# Side-chain substitutions in a minibinder against a TFIIS N-terminal domain-containing protein

The target, a TFIIS N-terminal domain-containing protein from Myzomyia: MATYDPMMTDFDVIREIKKRKRPWWKGHHSPMICEHLAKSLLVRMEQAAHEDEQLREKGKMVIKKLLLLKEFVEALHKTYLHRELLENGLLRVIGLWIKPAGNCILAFSVIRKRLLGSLLAVAGIEVKHLKQCELPKILMKLRVHKNETRHNRRLANELVNRWVRMVYNIPTRVKREQPRQSDL

The starting binder, 71 residues long: DDDDDDDDDDDEQERVEDALEELLFRLAKRIDESGDSKKVYKALEMAMKILESDDQKAKAKFLKKIKKKMQ

Here is the predicted structure of the unmutated complex.
């Protein structure tokens, strides 16, 4: 026999379910909230890229990505979003923002600068993410493109070199990171 | 050392580029809020072109020129 009123137990269960649905106070957002935030952001950023392409085709000034760039960069600095952003297509959307459009016209150099710089700080990029998008190929082209800035070439080179080592399983920590056994 | 002088130029270059990026954002906002004006549209096009170049003296010169016009 339960030691408490069954009705009180039911209320406790209902209260715990409601807490679970709104748990933001437990430090960061729940995984479900982070997934929603990441998906919502990436939809908006992808839409901005599509709107800019339509403006470009009509010969109009492309401003939609410029208006959202700060928000995109701010989201990329939120470490708790990195996993959900990557799982929901972050690298694909960044590729849409920075790929050449039309007659090999590069996107605004500021967009490439800020997004490539933020990518260097994104944790958890894996080979599966790189294989699911065109971003590595886009960076390979940008690092040798005549109209790319010197700074953006350095950023693209750093990312490509890091990702090449990851894809080919090149060890960087065998003797460099291991302390000497005799010194311990 | 001559390398120390290069480091000072890179810091100044970064500050000029950051100011041009903020200008781009403000010009884009003006177009979005008030619609296109010839001067704002042209200023945005010129800022984009200058940022894509490696000519750091032109970047600084352009920033000073456009700040005076936008007053």
């Amino acid at each position: 026999m339960a030691t408490y009123d069954p009705m009180m137990t039911d209320f406790d269960v209902i209260r715990e379910i409601k807490k679970r649905k709104r748990p933001w106070w437990k430090g960061h957002h729940s995984p479900m909230i982070c997934e929603h935030l990441a998906k919502s952001l990436l939809v908006r950023m992808e839409q901005a890229a599509h709107e800019d392409e339509q403006l470009r085709e009509k010969g109009k000034m492309v401003i939609k990505k410029l208006l959202l760039l700060k928000e995109f960069v701010e989201a990329l600095h939120k470490t708790y979003l990195h996993r959900e952003l990557l799982e929901n297509g972050l690298l694909r959307v960044i590729g849409l923002w920075i790929k050449p459009a039309g007659n090999c016209i590069l996107a605004f150099s500021v967009i490439r600068k800020r997004l490539l710089g933020s990518l260097l700080a994104v944790a958890g990029i894996e080979v599966k993410h790189l294989k699911q998008c065109e971003l590595p190929k886009i960076l390979m082209k940008l690092r040798v493109h005549k109209n790319e800035t010197r700074h953006n070439r350095r950023l693209a080179n750093e990312l490509v070199n890091r990702w090449v080592r990851m894809v080919y399983n090149i060890p960087t920590r065998v003797k460099r990171e291991q302390p000497r056994q005799s010194d311990l | 050392d001559d390398d120390d002088d290069d480091d000072d130029d890179d810091d100044e270059q970064e500050r000029v580029e950051d100011a041009l990026e903020e200008l781009l954002f403000r010009l884009a906002k003006r177009i979005d809020e008030s619609g296109d004006s010839k001067k704002v549209y042209k200023a945005l096009e010129m800022a984009m072109k200058i940022l894509e170049s490696d000519d750091q003296k032109a970047k600084a010169k352009f920033l000073k020129k456009i700040k005076k016009k936008m007053q």

The binder's first two helices lay against a nonpolar target patch formed by Met61, Ile63, Leu66, Leu67, Phe108 and Val110. Around it, the target's Lys64, Lys70, Lys113 and Arg114 paired with acidic binder residues. All structures and binding outcomes here were computed from modelled interfaces, not measured.

## Round 1: tyrosine 41 to asparagine

Tyr41, in the binder's second helix, rested against target Met61. With asparagine there, the design ranked far higher and became the current lead. Asn41 still touched Met61, and binder Ile31 now reached it too, although binder Glu22 lost its salt bridge to Lys70. A smaller side chain may have let the binder settle around the methionine.

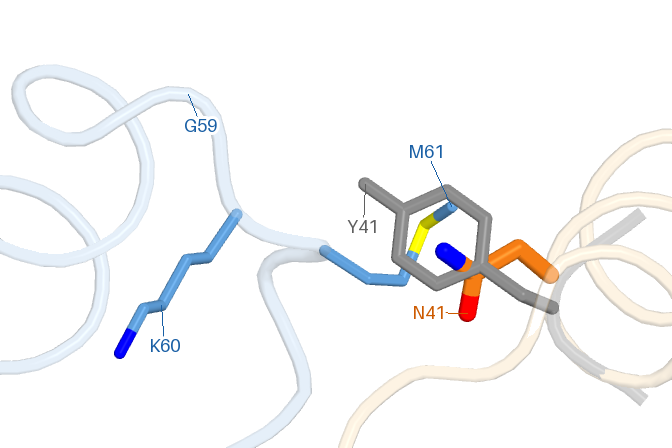
Tyrosine 41 to asparagine beside target Gly59, Lys60 and Met61, with the old side chain gray, the new one orange and target residues blue. The close-ups each come from a single predicted structure, whose polar contacts are dashed; the text counts only contacts that most of the models share.

## Round 2: glutamate 17 to serine and phenylalanine 25 to isoleucine

In the first helix, Glu17 formed a salt bridge with target Lys113, and Phe25 lay against Leu67. The variant ranked below the current lead. Ser17 only grazed Lys113, and Ile25 scarcely reached Leu66 and Leu67. Either the lost charge or the reduced packing could have been responsible.

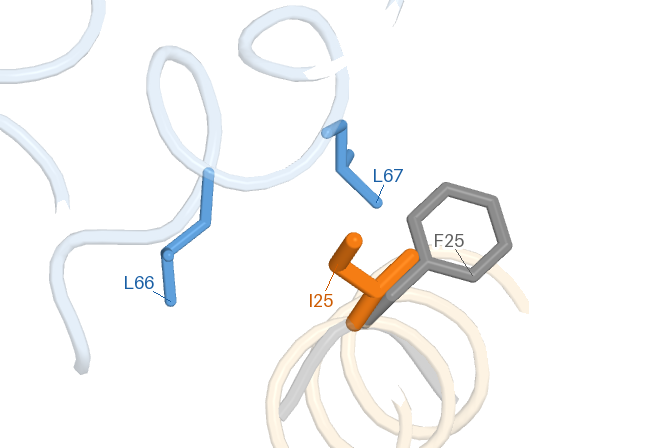
Phenylalanine 25 to isoleucine near target Leu66 and Leu67.

## Round 3: aspartate 18 to tryptophan and asparagine 41 to tryptophan

Asp18 paired with target Arg114, while Asn41 touched Met61. Predicted binding was weaker. Trp18 leaned on Arg114 without offering an opposite charge, and Trp41 covered Lys60 and Met61. The result fitted a preference for little bulk at position 41, though the lost salt bridge could also explain it.

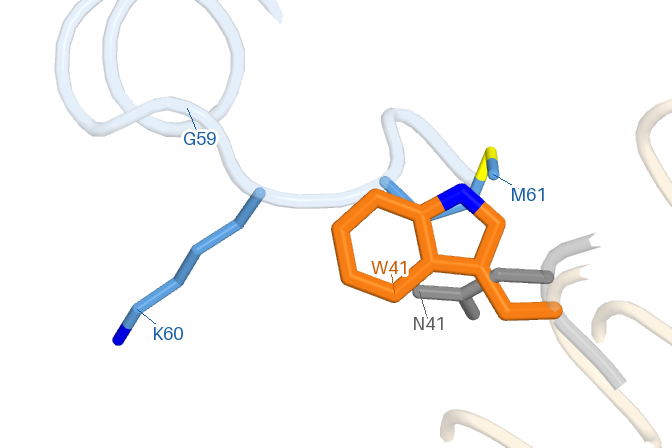
Asparagine 41 to tryptophan beside target Gly59, Lys60 and Met61.

## Round 4: methionine 48 to isoleucine and glutamate 52 to histidine

In the second helix, Met48 contacted target Phe108, and Glu52 contacted Ser109 and Thr149. The ranking hardly moved, so the current lead stayed. Ile48 shifted to Ala107, while His52 met Leu106 and Thr149, apparently exchanging one set of packing contacts for a comparable one.

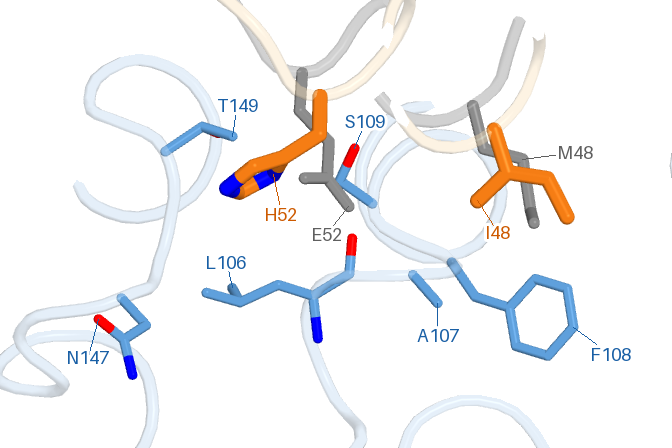
Methionine 48 to isoleucine and glutamate 52 to histidine near target Leu106, Ala107, Phe108, Ser109 and Thr149.

## Round 5: leucine 24 to methionine and methionine 48 to asparagine

Leu24 sat against target Val110, and Met48 against Phe108. This design was predicted to bind more tightly and became the current lead. Met24 reached both Phe108 and Val110, while Asn48 kept the Phe108 contact and hydrogen-bonded to the Ser109 backbone. Binder Phe25 moved from Leu67 to Leu66 and Leu69, and Glu22 regained its salt bridge as Asp18 lost its own. Methionine's flexible reach and asparagine's amide were both plausible contributors.

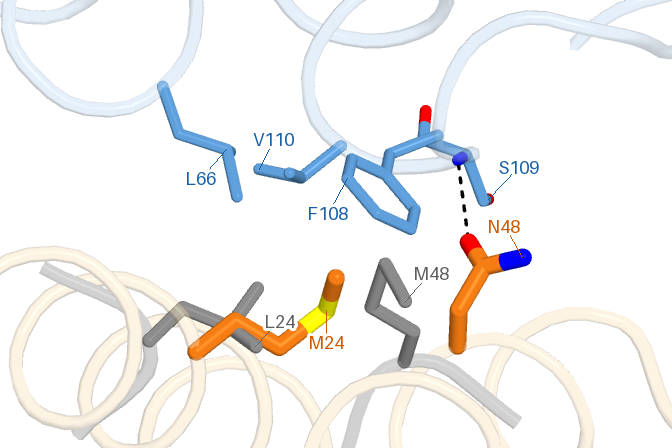
Leucine 24 to methionine and methionine 48 to asparagine among target Leu66, Phe108, Ser109 and Val110.

## Round 6: glutamate 22 to proline and leucine 44 to alanine

Glu22 paired with target Lys70, and Leu44 nestled among Met61, Leu66 and Phe108. The design ranked far lower. Pro22 made no lasting contact, and Ala44 merely brushed Met61. Proline cannot donate a helical backbone hydrogen bond, and alanine probably left a nonpolar cavity, so either could have been costly.

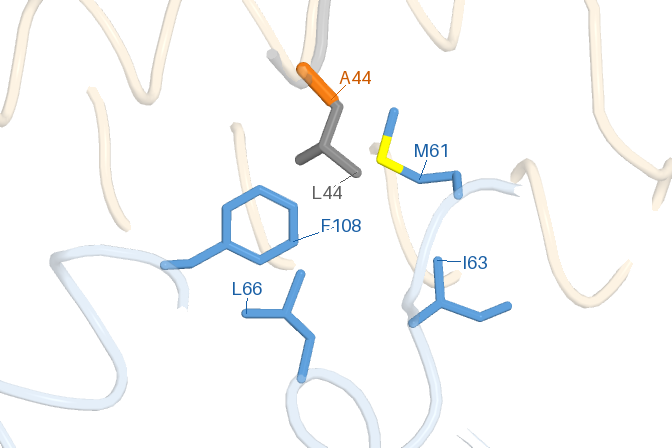
Leucine 44 to alanine among target Met61, Ile63, Leu66 and Phe108.

## Round 7: glutamate 52 to aspartate and aspartate 54 to glutamate

Glu52 touched target Ser109 and Thr149 and formed a salt bridge with Arg112. Asp54, in the following loop, just reached Arg150. The pair ranked higher and was carried forward in the current lead. Asp52 kept its predecessor's contacts and added a hydrogen bond to Ser109, while Glu54 hydrogen-bonded to the Arg150 backbone. With charge unchanged, side-chain length probably placed the carboxylates better. Elsewhere, target Val110 passed from binder Met24 to Phe25.

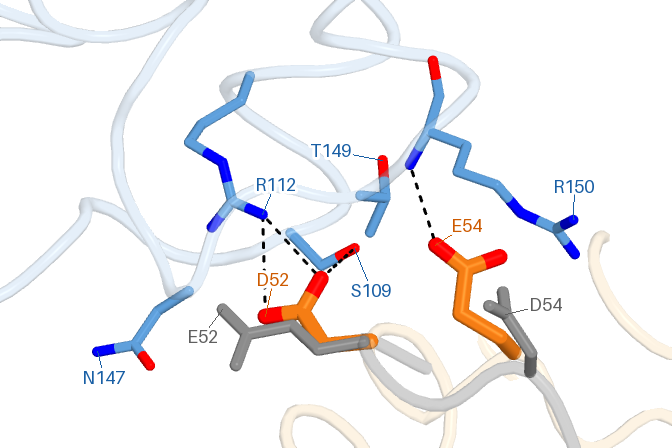
Glutamate 52 to aspartate and aspartate 54 to glutamate near target Ser109, Arg112, Thr149 and Arg150.

## Round 8: phenylalanine 25 to tryptophan and aspartate 36 to glutamate

Phe25 now lay among target Leu69, Lys70, Val110 and Arg114, while loop residue Asp36 skimmed Lys60 and Met61. Weaker binding was predicted. Trp25 moved to Leu67, and both it and Glu36 gained hydrogen bonds to the target backbone, but binder Asp52 lost its salt bridge. The larger ring may not have fitted the space phenylalanine had occupied.

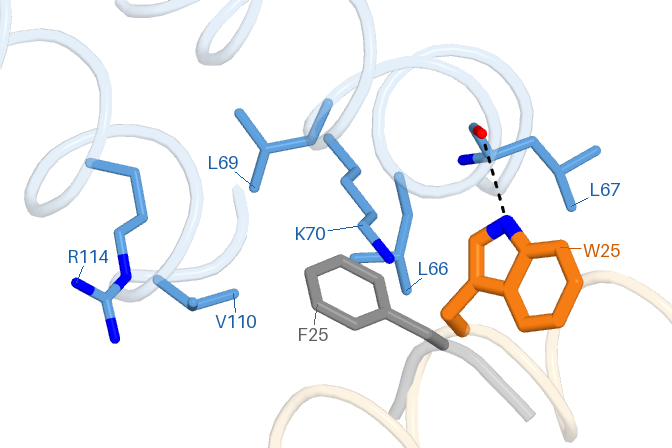
Phenylalanine 25 to tryptophan near target Leu67, Leu69, Lys70, Val110 and Arg114.

## Round 9: phenylalanine 25 to valine and serine 37 to aspartate

Phe25 lay between the target's Leu69 and Val110, whereas Ser37, in a loop, had no stable partner. This combination ranked lower. Val25 reached only Leu66, Asp37 stayed clear of the target, and binder Asn48 lost its hydrogen bond. Valine was probably too short to replace the ring, although an effect of Asp37 could not be excluded.

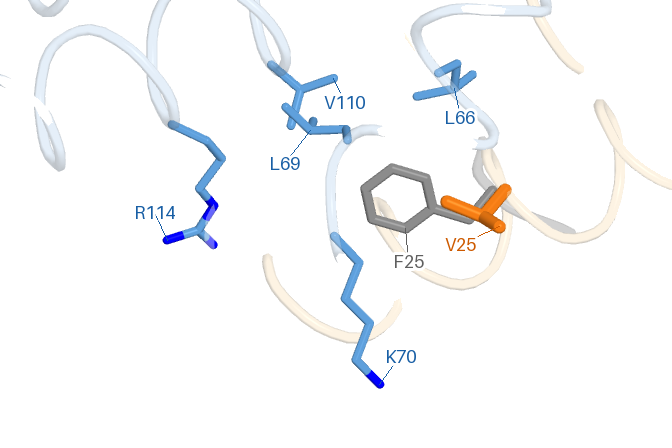
Phenylalanine 25 to valine near target Leu66, Leu69, Lys70, Val110 and Arg114.

## Round 10: lysine 29 to leucine and asparagine 48 to methionine

Lys29, in the first helix, grazed target Leu67, and Asn48 touched Phe108 while bonding to the Ser109 backbone. The variant was predicted to bind more weakly. Leu29 settled against Leu67, but Met48 could not keep the hydrogen bond, and binder Phe25 lost much of its packing. This suggested a role for the amide at 48 without isolating it.

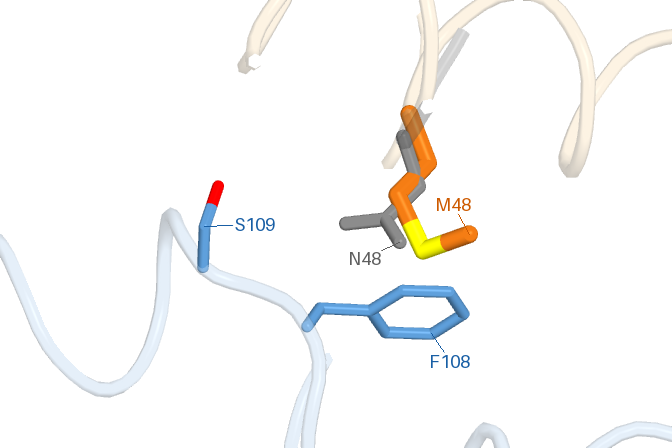
Asparagine 48 to methionine beside target Phe108 and Ser109.

## Round 11: glycine 35 to proline

Gly35, in the loop between the first two helices, made no persistent target contact. Proline lowered the ranking. It made no contact either, yet binder Phe25 lost Val110 and Asp52 lost Arg112. Its rigid ring may have altered the turn and shifted the helices.

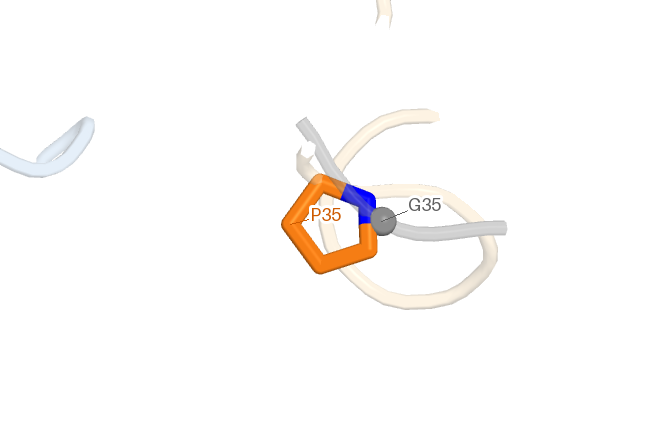
Glycine 35 to proline, with no target residue close enough to draw.

## Round 12: glutamate 45 to leucine

Glu45, in the second helix, rested on target Met61. The design ranked about level with the current lead and was not adopted. Leu45 touched the same methionine, suggesting that this contact did not depend on charge. Elsewhere, binder Leu44 lost Phe108, and Asp52 approached the target's like-charged Glu148.

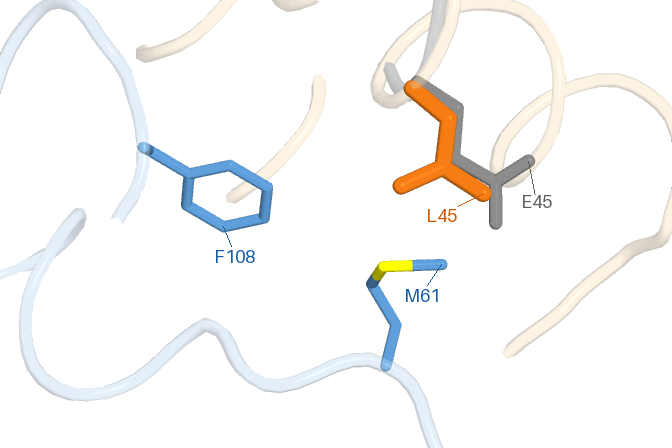
Glutamate 45 to leucine near target Met61 and Phe108.

## Round 13: lysine 61 to arginine

The binder's Lys61, in its third helix, had no regular contact with the target. Predicted binding was essentially unchanged, and lysine was retained. Arginine preserved the charge and likewise stayed out of the interface.

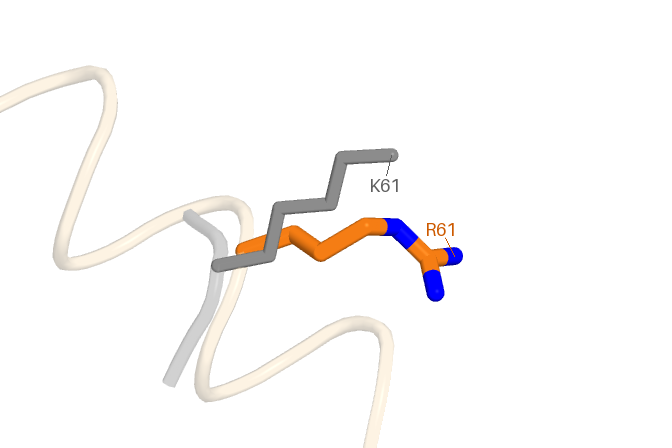
Binder lysine 61 to arginine, with no target residue nearby to show.

## Round 14: glutamine 13 to aspartate

Gln13, early in the first helix, had no steady target partner. The variant ranked much the same and was set aside. Asp13 found no partner either, so its charge was presumably too remote to matter.

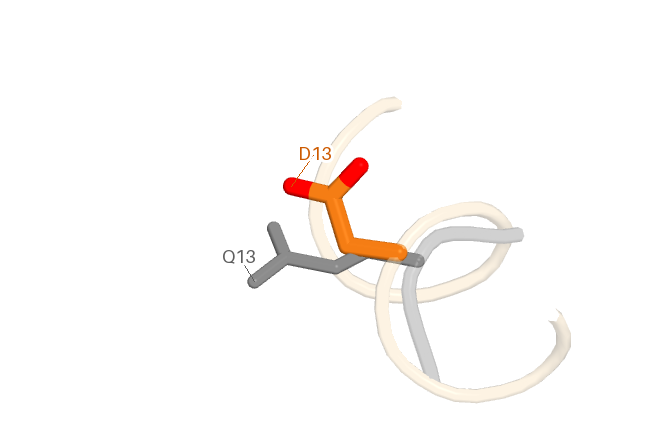
Glutamine 13 to aspartate, with no target residue within drawing range.

## Round 15: glutamate 21 to phenylalanine

Glu21 lay against target Val110 and formed salt bridges with Lys113 and Arg114. The substitution was predicted to weaken binding. Phe21 spread across Leu66, Leu69, Lys70, Val110 and Arg114, while binder Phe25 retreated to Leu67. The new ring apparently displaced existing packing and sacrificed the salt bridges to do so.

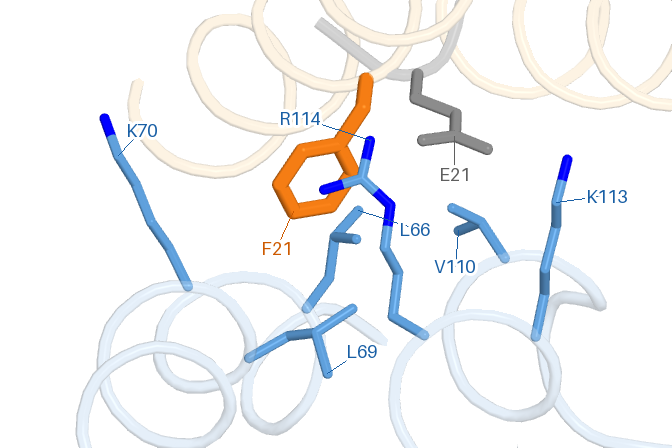
Glutamate 21 to phenylalanine among target Leu66, Leu69, Lys70, Val110, Lys113 and Arg114.

## Round 16: aspartate 11 to glutamate

Asp11, near the start of the first helix, did not engage the target. The ranking held about steady, and the current lead stood. The longer glutamate carried the same charge and still made no lasting contact.

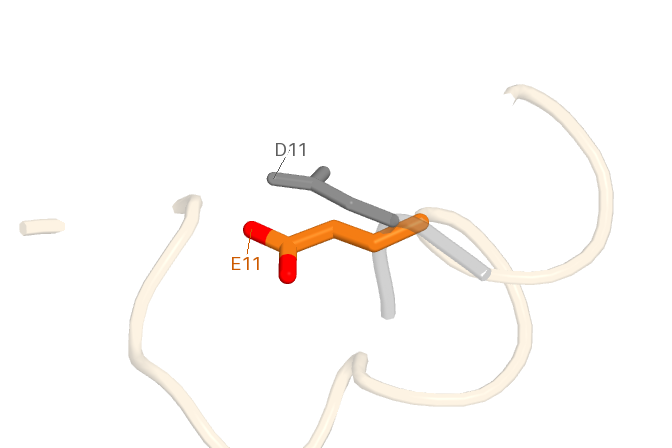
Aspartate 11 to glutamate, with no target residue near enough to appear.

## Round 17: phenylalanine 25 to isoleucine and glutamate 54 to glutamine

Phe25 contacted target Leu69, Lys70, Val110 and Arg114, and Glu54 bonded to the Arg150 backbone. Together the substitutions ranked lower. Ile25 reached only Leu66, much as valine had, and neutral Gln54 lost the hydrogen bond. Both losses probably mattered, but their shares could not be separated.

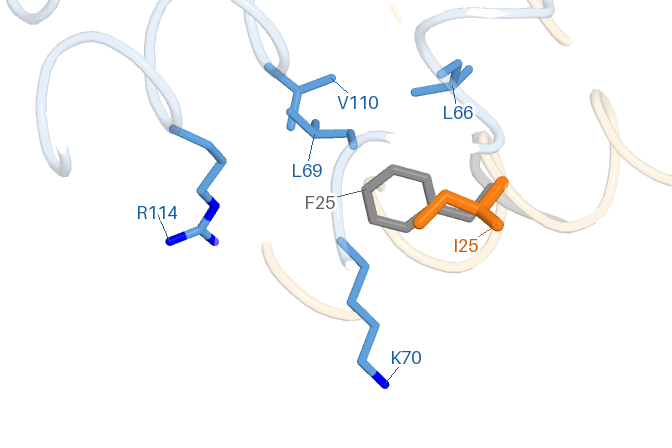
Phenylalanine 25 to isoleucine near target Leu66, Leu69, Lys70, Val110 and Arg114.

## Round 18: methionine 24 to leucine

Met24 rested against target Phe108. Restoring leucine gave a design predicted to bind more weakly. Leu24 missed Phe108 and only brushed Val110, and binder Glu17 lost its salt bridge. Because this substitution came alone, it supported a contribution from methionine itself, probably through its longer, unbranched chain.

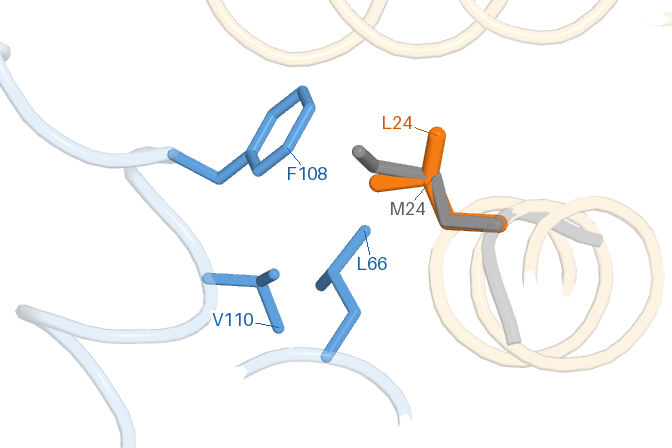
Methionine 24 to leucine near target Leu66, Phe108 and Val110.

## The final design

The best design was the one from round 7: DDDDDDDDDDDEQERVEDALEELMFRLAKRIDESGDSKKVNKALEMANKILDSEDQKAKAKFLKKIKKKMQ

It differed from the start by Met24, Asn41, Asn48, Asp52 and Glu54, ranked far higher, and had a confidently predicted interface.

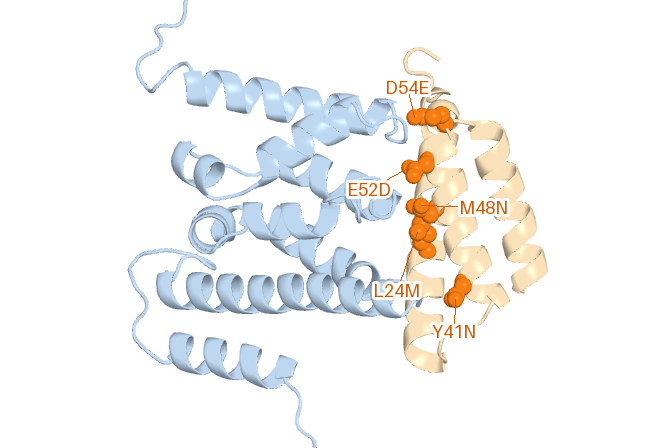
The final complex, with the target pale blue, the binder pale orange and side chains that differ from the start as orange spheres.

## What the target wants from a binder

On the nonpolar patch, the predictions favored shape over sheer bulk: methionine at binder position 24 to reach target Phe108, phenylalanine at 25 between Leu69 and Val110, and leucine at 44 among Met61, Leu66 and Phe108. Binder Ala28, Ile31 and Asp32 covered Ile63, though they were never varied. Beside target Met61, a compact asparagine at 41 was preferred to a large ring.

Around that patch, the favored designs kept acids at binder positions 17, 21, 22 and 32 opposite target Lys113, Arg114, Lys70 and Lys64. They added hydrogen bonds from Asn48 and Asp52 to target Ser109 and from Glu54 to the Arg150 backbone. Apart from positions 21, 24 and 41, the evidence for these interface preferences came from paired substitutions or modelled contacts.

The predictions disfavored a ring at 21, leucine at 24 and proline at 35. Designs that replaced Phe25, or combined proline at 22 with alanine at 44, also ranked lower. The substitutions tried at 11, 13, 45 and 61 made little predicted difference.